# Binder design review: a Cytophagales YceI-like protein

The target was a lipid/polyisoprenoid-binding YceI-like domain-containing protein from Cytophagales.

Target sequence: MKLKYLFLFVVIALWGCDEGQKSEPIRTGIYFDLVELLDQQAELLAKEKPSFTKMLTVNGETETISIELDSASQWKAQLALFYQADINKLGLETAYVTEEFPLGENQKKIIDEAKGQKATVRLIEYNYLNEQLTNIRILSRENNTVYEFDKELNLNFSFDAGMNRISSFSIIGNQDMLLKSDLSYSLKAVIGN

Starting binder sequence: SIEEELLAAVKAMDGSDDFEIKPLILKSYKFFLAHRDDTVYLLVKKGDGWEMYPVPLAFIDID

Backbone model:
């Protein structure tokens, strides 16, 4: 019985992969390579196996969850929304204006800002201190006549032992839909001790 | 059962019921998550029914 179901699960998984198979998205490389950064961080986190605590707030009520992750794949799943914010995609080659803002005191900000209304990612901010990336801030909006979903993403880094690592991240969402109550949520994650 | 009720609500709004239901217990409210592949819905009780909201995958633990 178990072996029969095991073979059935394997066949279904393989069949699902074939059916869902599509070419990997062509990435352009015009803008900051957020995906490469996230891949490097996911591998680092899988190796170091730090503590991982999430605090989820929904309409003012909070739950805290501590999780143990073993693999880069698990870390990438937790960071999926940051991966989805990649703007190096076909059709977006000229959708953003990139500007650099030196801020003094060894601080710098680089901003990718959407030119029009087409792109869901409205803005990506890269904040640097002493040439080290300390924060990435992302604003996204998806809307039509029946809904508006707004998100603010933050990815924070600490510098330790000669390298940057993700130390925390947050996802703040507001969802306004026709004929439904509004939803506000925040997910805040702390990585490491 | 609460699971059957939640799956029926998901089916009415999404069109399918091949979701896994998970509790998300908050002190003043009981929330549930419906998870299938990369799709996650938050189910929020309203009166005698449920409202369904798409939410990020990070709301759940992924194996």
């Amino acid at each position: 019985m178990k072996l029969k179901y095991l073979f059935l699960f394997v066949v279904i998984a393989l069949w699902g992969c074939d059916e869902g198979q599509k070419s990997e998205p062509i990435r352009t490389g015009i803008y900051f390579d957020l995906v490469e950064l996230l891949d490097q961080q996911a591998e680092l986190l899988a190796k170091e196996k730090p503590s991982f605590t999430k605090m989820l707030t929904v309409n003012g009520e909070t739950e805290t969850i501590s999780i143990e992750l073993d693999s880069a794949s698990q870390w990438k799943a937790q960071l999926a929304l940051f991966y989805q914010a990649d703007i190096n995609k076909l059709g977006l080659e000229t959708a953003y204006v990139t500007e650099e803002f030196p801020l003094g005191e060894n601080q710098k900000k680089i901003i990718d800002e959407a030119k029009g209304q087409k792109a869901t990612v409205r803005l990506i901010e890269y904040n640097y201190l002493n040439e080290q990336l300390t924060n990435i801030r992302i604003l996204s909006r998806e809307n039509n006549t029946v809904y508006e979903f707004d998100k603010e993403l933050n990815l924070n880094f600490s510098f330790d032992a000669g390298m940057n690592r993700i130390s925390s991240f947050s996802i703040i969402g507001n969802q306004d839909m026709l004929l439904k109550s509004d939803l506000s949520y925040s997910l805040k994650a702390v990585i490491g001790n | 059962s609460i699971e059957e009720e939640l799956l029926a609500a998901v089916k009415a709004m999404d069109g399918s019921d091949d979701f896994e239901i998970k509790p998300l217990i908050l002190k003043s409210y009981k929330f549930f998550l419906a998870h299938r592949d990369d799709t996650v819905y938050l189910l929020v009780k309203k009166g005698d029914g449920w409202e369904m909201y798409p939410v990020p995958l990070a709301f759940i633990d992924i194996d």

All structures and binding outcomes described here were computed rather than measured.

## 1. Ala58Glu

Ala58, in a loop of the starting binder, hydrogen-bonded through its backbone to target Lys54. With glutamate there, the design ranked about level with the start, which remained the current lead. The binder adopted a different pose, with Glu58 against target Phe149, salt-bridged to Lys151 and near Glu142. Attraction and repulsion may have offset each other.

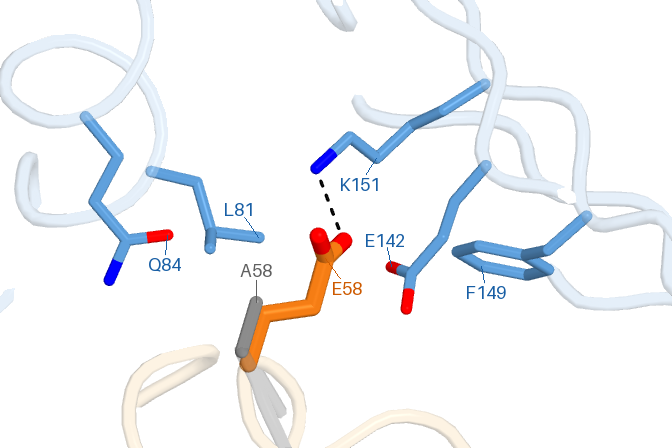
Ala58Glu near target Glu142, Phe149 and Lys151, with the earlier binder overlaid on the new pose, the old side chain gray, the new one orange and target residues blue. Each close-up shows one of several predicted models, with close polar atoms joined by dashes; some don't hold up in repeat predictions, and the text doesn't count them.

## 2. Leu26Met + Glu51Arg

Leu26, in the binder's first strand, lay against target Glu61, Thr62 and Glu63, while Glu51, in its fourth, hydrogen-bonded to the backbone of target Ser181. The pair of edits was predicted to be harmless but was not kept. Arg51 reached target Met177 and formed a salt bridge with Asp182, whereas Met26 only grazed Glu63. Lost hydrogen bonds to target Lys180 and Ser181 may have cancelled the gains.

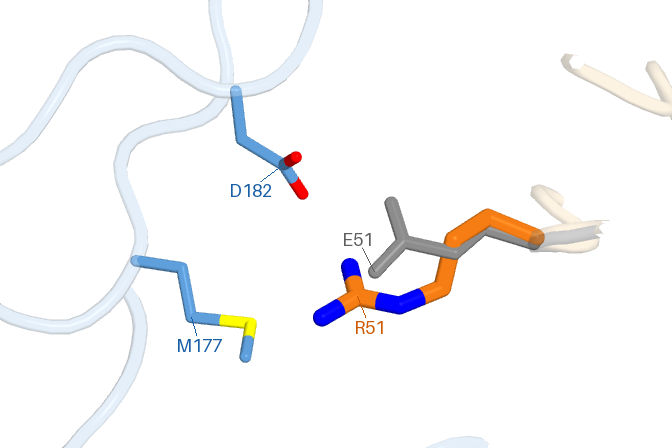
Glu51Arg beside target Met177 and Asp182, with the earlier binder overlaid on the new pose.

## 3. Leu42Val + Ile62Tyr

Leu42, in the binder's third strand, touched target Val58 and Leu183, and Ile62, near its C-terminus, touched Ala77 in a target helix. The ranking hardly moved, and the current lead stayed. The shorter Val42 made no consistent contact, Tyr62 still met Ala77, and binder Ile25 and Phe59 gained packing that perhaps compensated.

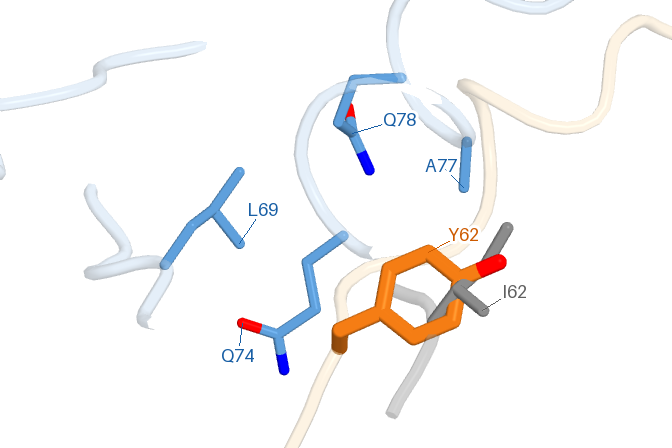
Ile62Tyr among target Leu69, Gln74, Ala77 and Gln78.

## 4. Glu51Asp

This edit shortened the binder's acidic residue that bonded to the backbone of target Ser181. Its predicted effect was neutral, and glutamate was retained. Asp51 only brushed target Lys180 and Ser181, suggesting that the hydrogen bond contributed little.

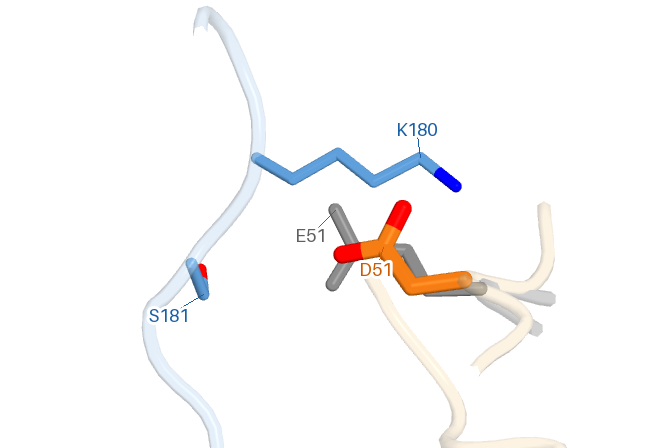
Glu51Asp next to target Lys180 and Ser181.

## 5. Leu24Ile

Leu24, in the binder's first strand, rested on target Leu56. The isoleucine design ranked alongside the current lead and did not replace it. Ile24 kept that contact and also reached target Glu63, so either hydrophobic shape seemed acceptable in this background.

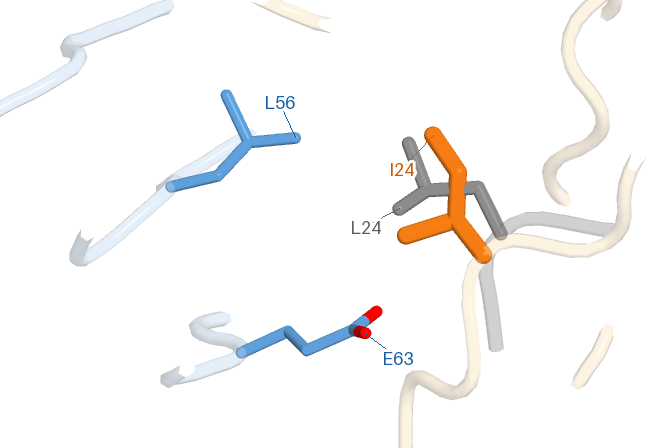
Leu24Ile with target Leu56 and Glu63.

## 6. Leu26Ile + Pro56Tyr

Binder Leu26 lay along target Glu61 to Glu63, and Pro56, in the binder's last loop, sat against target Leu81 and Tyr185. Replacing both gave a far poorer predicted binder, which was dropped. No reliable pose emerged, leaving the new contacts unknown. Tyrosine may have crowded the site or loosened a loop shaped by proline, but neither edit was tested alone.

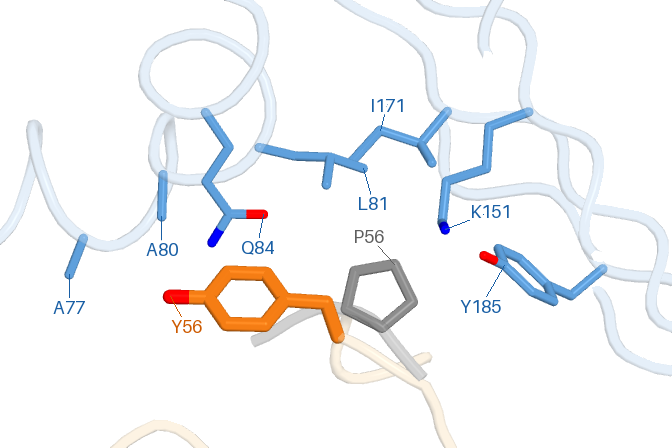
Pro56Tyr overlaid on the earlier design's pose, near target Leu81, Ile171 and Tyr185.

## 7. Leu42Lys

Lysine replaced the binder leucine that contacted target Val58 and Leu183. The predicted effect was strongly negative, so Leu42 stayed. The binder could not be placed with confidence. Since valine had been tolerated in design 3, the likely problem was a charge facing hydrophobic side chains, more than the loss of leucine's packing.

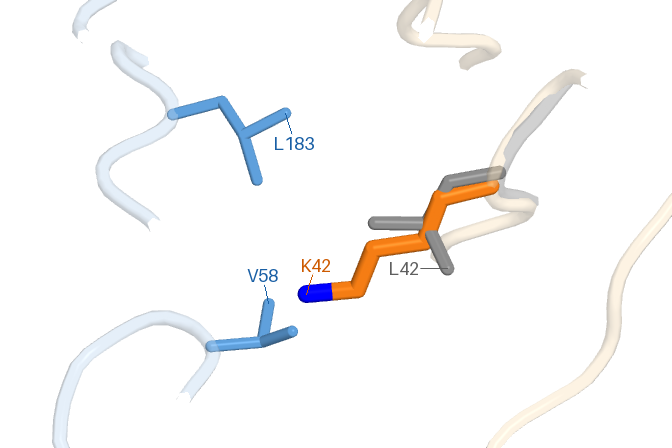
Leu42Lys overlaid on the earlier design's pose, beside target Val58 and Leu183.

## 8. Ala58Lys

Binder Ala58, with its backbone bond to target Lys54, was this time given a positive side chain. The design ranked about the same as the current lead and was set aside. The pose again differed, with Lys58 skimming target Phe149 and Lys151. Neither charge appeared to offer an advantage here.

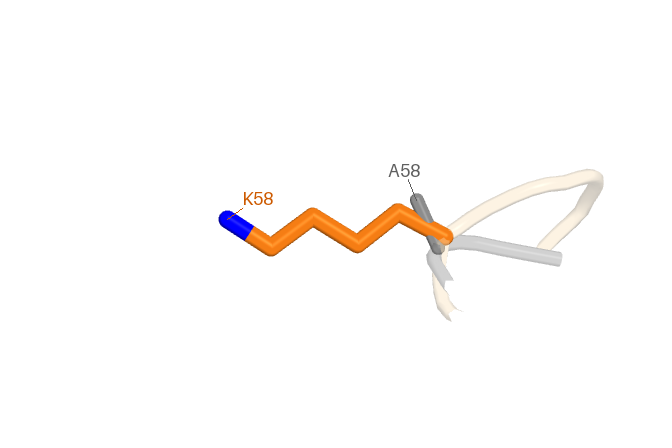
Ala58Lys with the earlier binder overlaid on the new pose and no target residue near enough to draw.

## 9. Tyr29Lys + Met52Val

Tyr29, in the binder's second strand, had no persistent target contact, and Met52, in its fourth, made a backbone hydrogen bond to target Lys180. This design was a far better predicted binder and became the current lead. Lys29 likewise lacked a stable partner and Val52 kept the same bond, so the contacts did not explain the gain. Valine's preference for strands or lysine's solubility may have helped, but the edits were not separated.

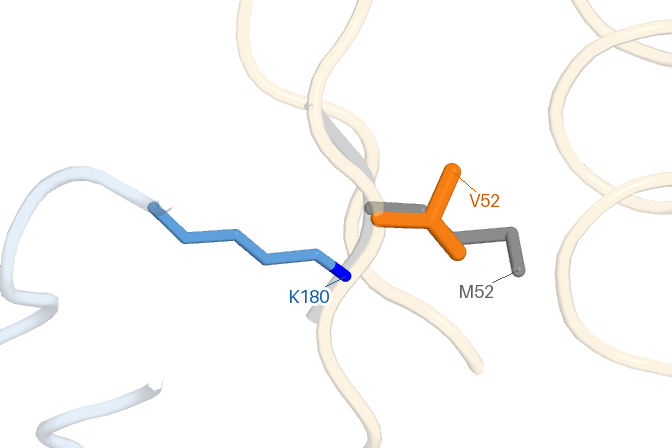
Met52Val beside target Lys180.

## 10. Ile25Leu

In the current lead, first-strand Ile25 touched target Glu61 and Glu63 and made a backbone hydrogen bond to the latter. Leucine left the ranking essentially unchanged and was not adopted. It retained only the packing against Glu63, which suggested that the other contacts were dispensable.

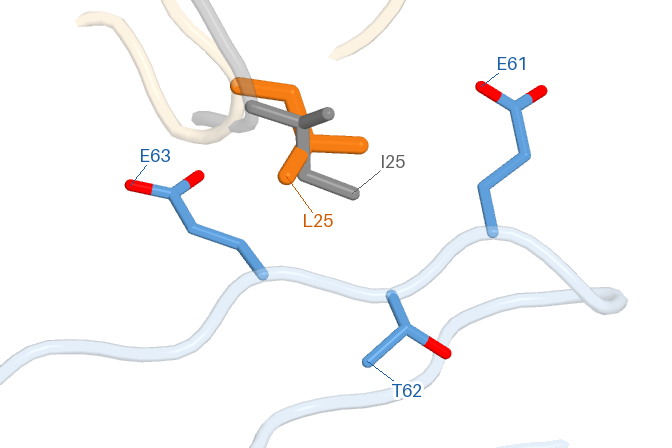
Ile25Leu along target Glu61, Thr62 and Glu63.

## 11. Lys27Asn

Lys27, in the loop after the binder's first strand, made no lasting contact with the target. Asparagine was predicted to be helpful and was carried forward. Asn27 hydrogen-bonded to target Glu61 and, through its backbone, to Glu63, while binder Leu26 settled onto target Leu56, Val58 and Glu61. A closer fit along this target strand probably outweighed the salt bridges lost by binder Lys30 and Asp61.

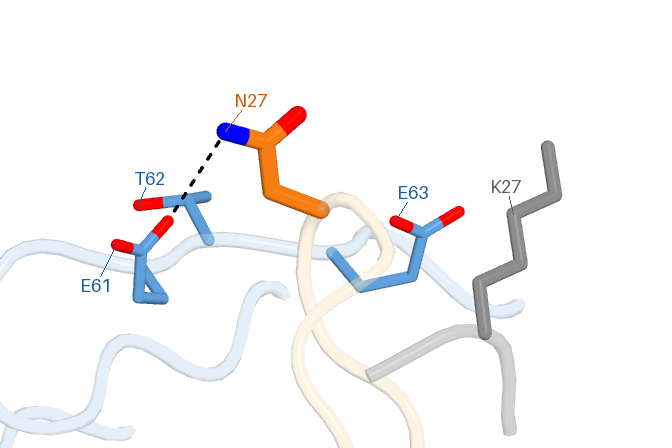
Lys27Asn by target Glu61, Thr62 and Glu63, with the earlier binder overlaid on the new pose.

## 12. Lys29Leu + Asp61Leu

Binder Lys29 now leaned on target Glu61, while Asp61, in the binder's last loop, lightly touched target Lys54, Ile65 and Ile67. With leucine at both positions, the design ranked far lower and was discarded. Leu61 packed against target Lys54, Leu56 and Ile65, but Leu29 disengaged, the pose shifted and binder Leu26 lost its recent contacts. That loss may have mattered, though either edit could have caused it.

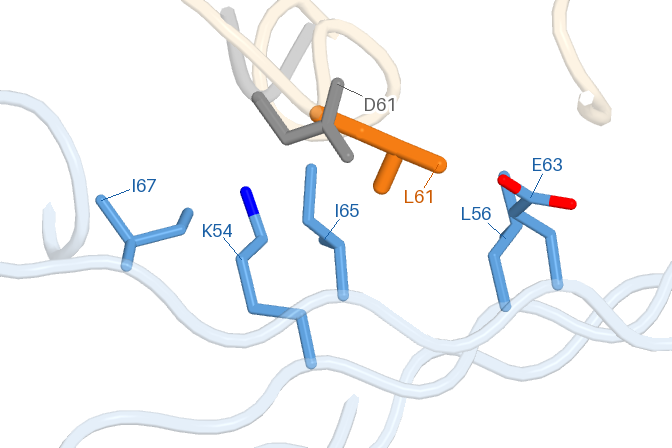
Asp61Leu among target Lys54, Leu56, Ile65 and Ile67.

## 13. Tyr53Leu

Tyr53, in the binder's fourth strand, lay against target Met177 and Leu183 and hydrogen-bonded to the Ser181 backbone. Leucine was predicted to be very harmful and was rejected. In a shifted pose, Leu53 met target Phe149, Gln175, Leu183 and Tyr185, while binder Glu51 and Pro54 lost hydrogen bonds. The flat ring had probably helped to hold this strand in position.

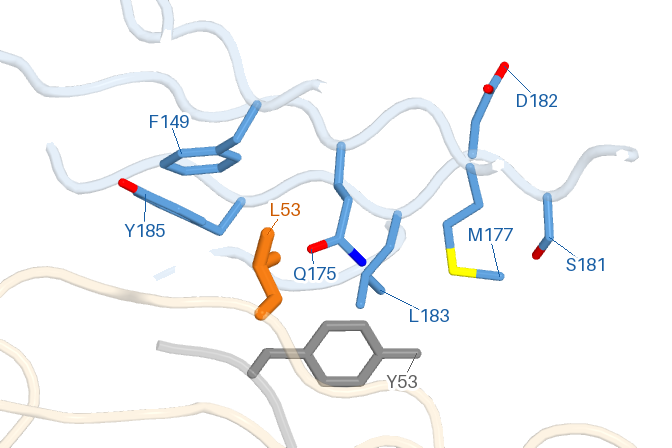
Tyr53Leu with target Phe149, Gln175, Met177, Leu183 and Tyr185.

## 14. Tyr53Met

The same binder tyrosine, with its contacts to target Met177, Ser181 and Leu183, became methionine. The result was a poorer predicted binder, and the current lead stood. Met53 found the same partners as leucine had, the pose again moved, and binder Leu24, Leu26 and Leu42 lost hydrophobic contacts. Flexibility may explain the smaller penalty, but hydrophobicity alone seemed insufficient.

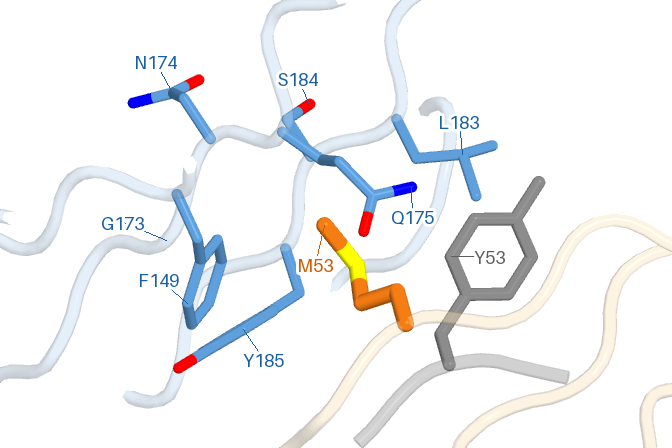
Tyr53Met near target Phe149, Gln175, Leu183 and Tyr185.

## 15. Lys29Arg + Phe31Leu

Both edits fell in the binder's second strand, where Lys29 touched target Glu61 and Phe31 touched target Val58. Their predicted effect was sharply negative, and neither was kept. Leu31 still reached Val58, but Arg29 had no regular partner, and binder Leu26 came away from target Leu56, Val58 and Glu61. The resemblance to design 12 hinted that Lys29 supplied more than charge, although a second edit clouded both comparisons.

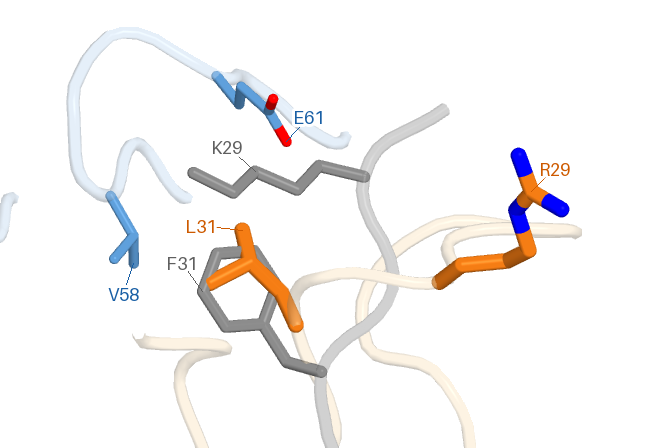
Lys29Arg + Phe31Leu with target Val58 and Glu61.

## 16. Leu24Ile

The edit from design 5 was repeated on the current lead, where Leu24 still rested on target Leu56. This time the design ranked lower, so leucine remained. Ile24 scarcely reached Leu56, and binder Leu57 and Ala58 lost their packing on the target helix at Ala80 and Gln78. The altered interface was perhaps less tolerant of branching close to the backbone.

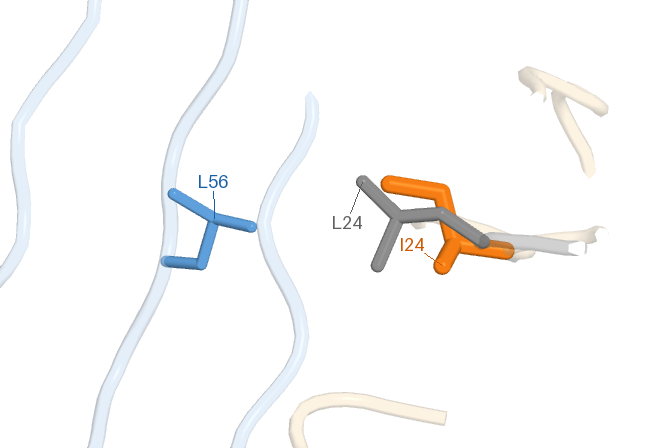
Leu24Ile beside target Leu56.

## 17. Ile62Pro

Ile62, near the end of the binder's last loop, no longer held a consistent target contact. Proline gave a better predicted binder, which became the current lead. Pro62 nestled against target Ile67, Leu69 and Gln74, and binder Asp61 regained its salt bridge to target Lys54 and packed on Ile67. Proline's restricted backbone likely steadied the tail against this surface.

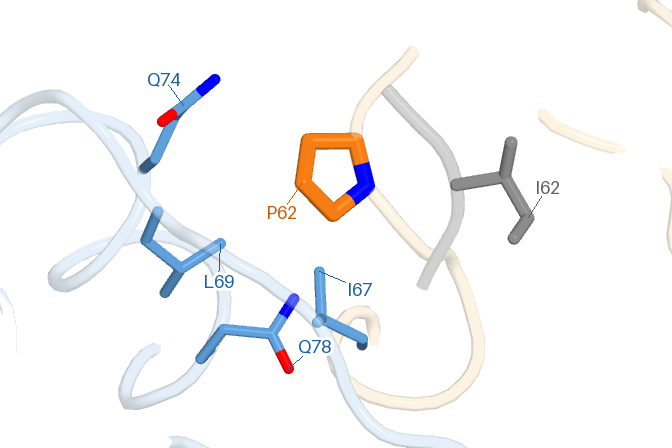
Ile62Pro among target Ile67, Leu69, Gln74 and Gln78.

## 18. Tyr53Phe

This edit removed the hydroxyl from binder Tyr53, which touched target Met177 and Leu183 and bonded to the Ser181 backbone. It was predicted to be harmless, and the current lead kept tyrosine. Phe53 lay against Ser181 and Leu183 without the hydrogen bond. Taken with the leucine and methionine designs, this suggested that the aromatic ring mattered more than its hydroxyl.

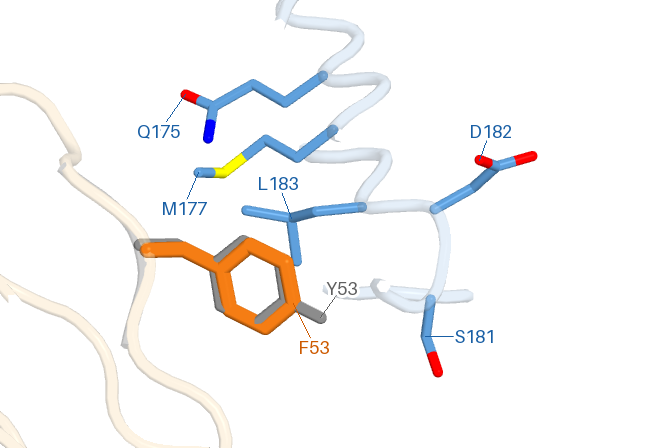
Tyr53Phe with target Met177, Ser181 and Leu183.

## The final design and what the target wants

Design 17 was the best overall. It carried Lys27Asn + Tyr29Lys + Met52Val + Ile62Pro and ranked far higher than the start, with a confidently modelled interface.

Final binder sequence: SIEEELLAAVKAMDGSDDFEIKPLILNSKKFFLAHRDDTVYLLVKKGDGWEVYPVPLAFIDPD

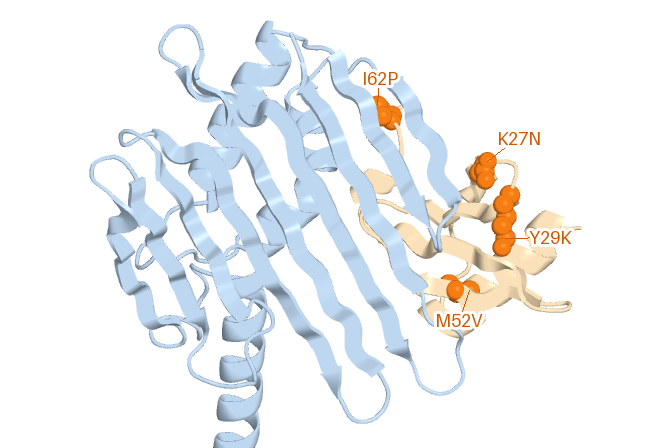
The whole final complex, with the target pale blue, the binder pale orange and side chains that differ from the start as orange spheres.

The predictions favored hydrophobic cover for the target's strands, with binder Leu24, Leu26, Phe31, Leu42 and Phe59 spread over target Leu56, Val58, Leu183 and Tyr185. The clearest preference was for an aromatic ring at binder position 53, against target Leu183. Around this core, they favored Asn27 for hydrogen bonds along target Glu61 to Glu63, and Pro62 against target Ile67, Leu69 and Gln74. Binder Lys29 and Val52 were favored as a pair, and the case for keeping Pro56 against target Leu81 and Tyr185 also rested on a double edit.

The predictions argued against lysine at binder position 42, leucine or methionine at 53, and isoleucine at 24 in the later background, and they advised caution in replacing Lys29 or Pro56. New salt bridges from binder positions 51 and 58 brought no net gain. Overall, they favored edits that added contacts from the binder's loops while leaving its hydrophobic core seated on the target.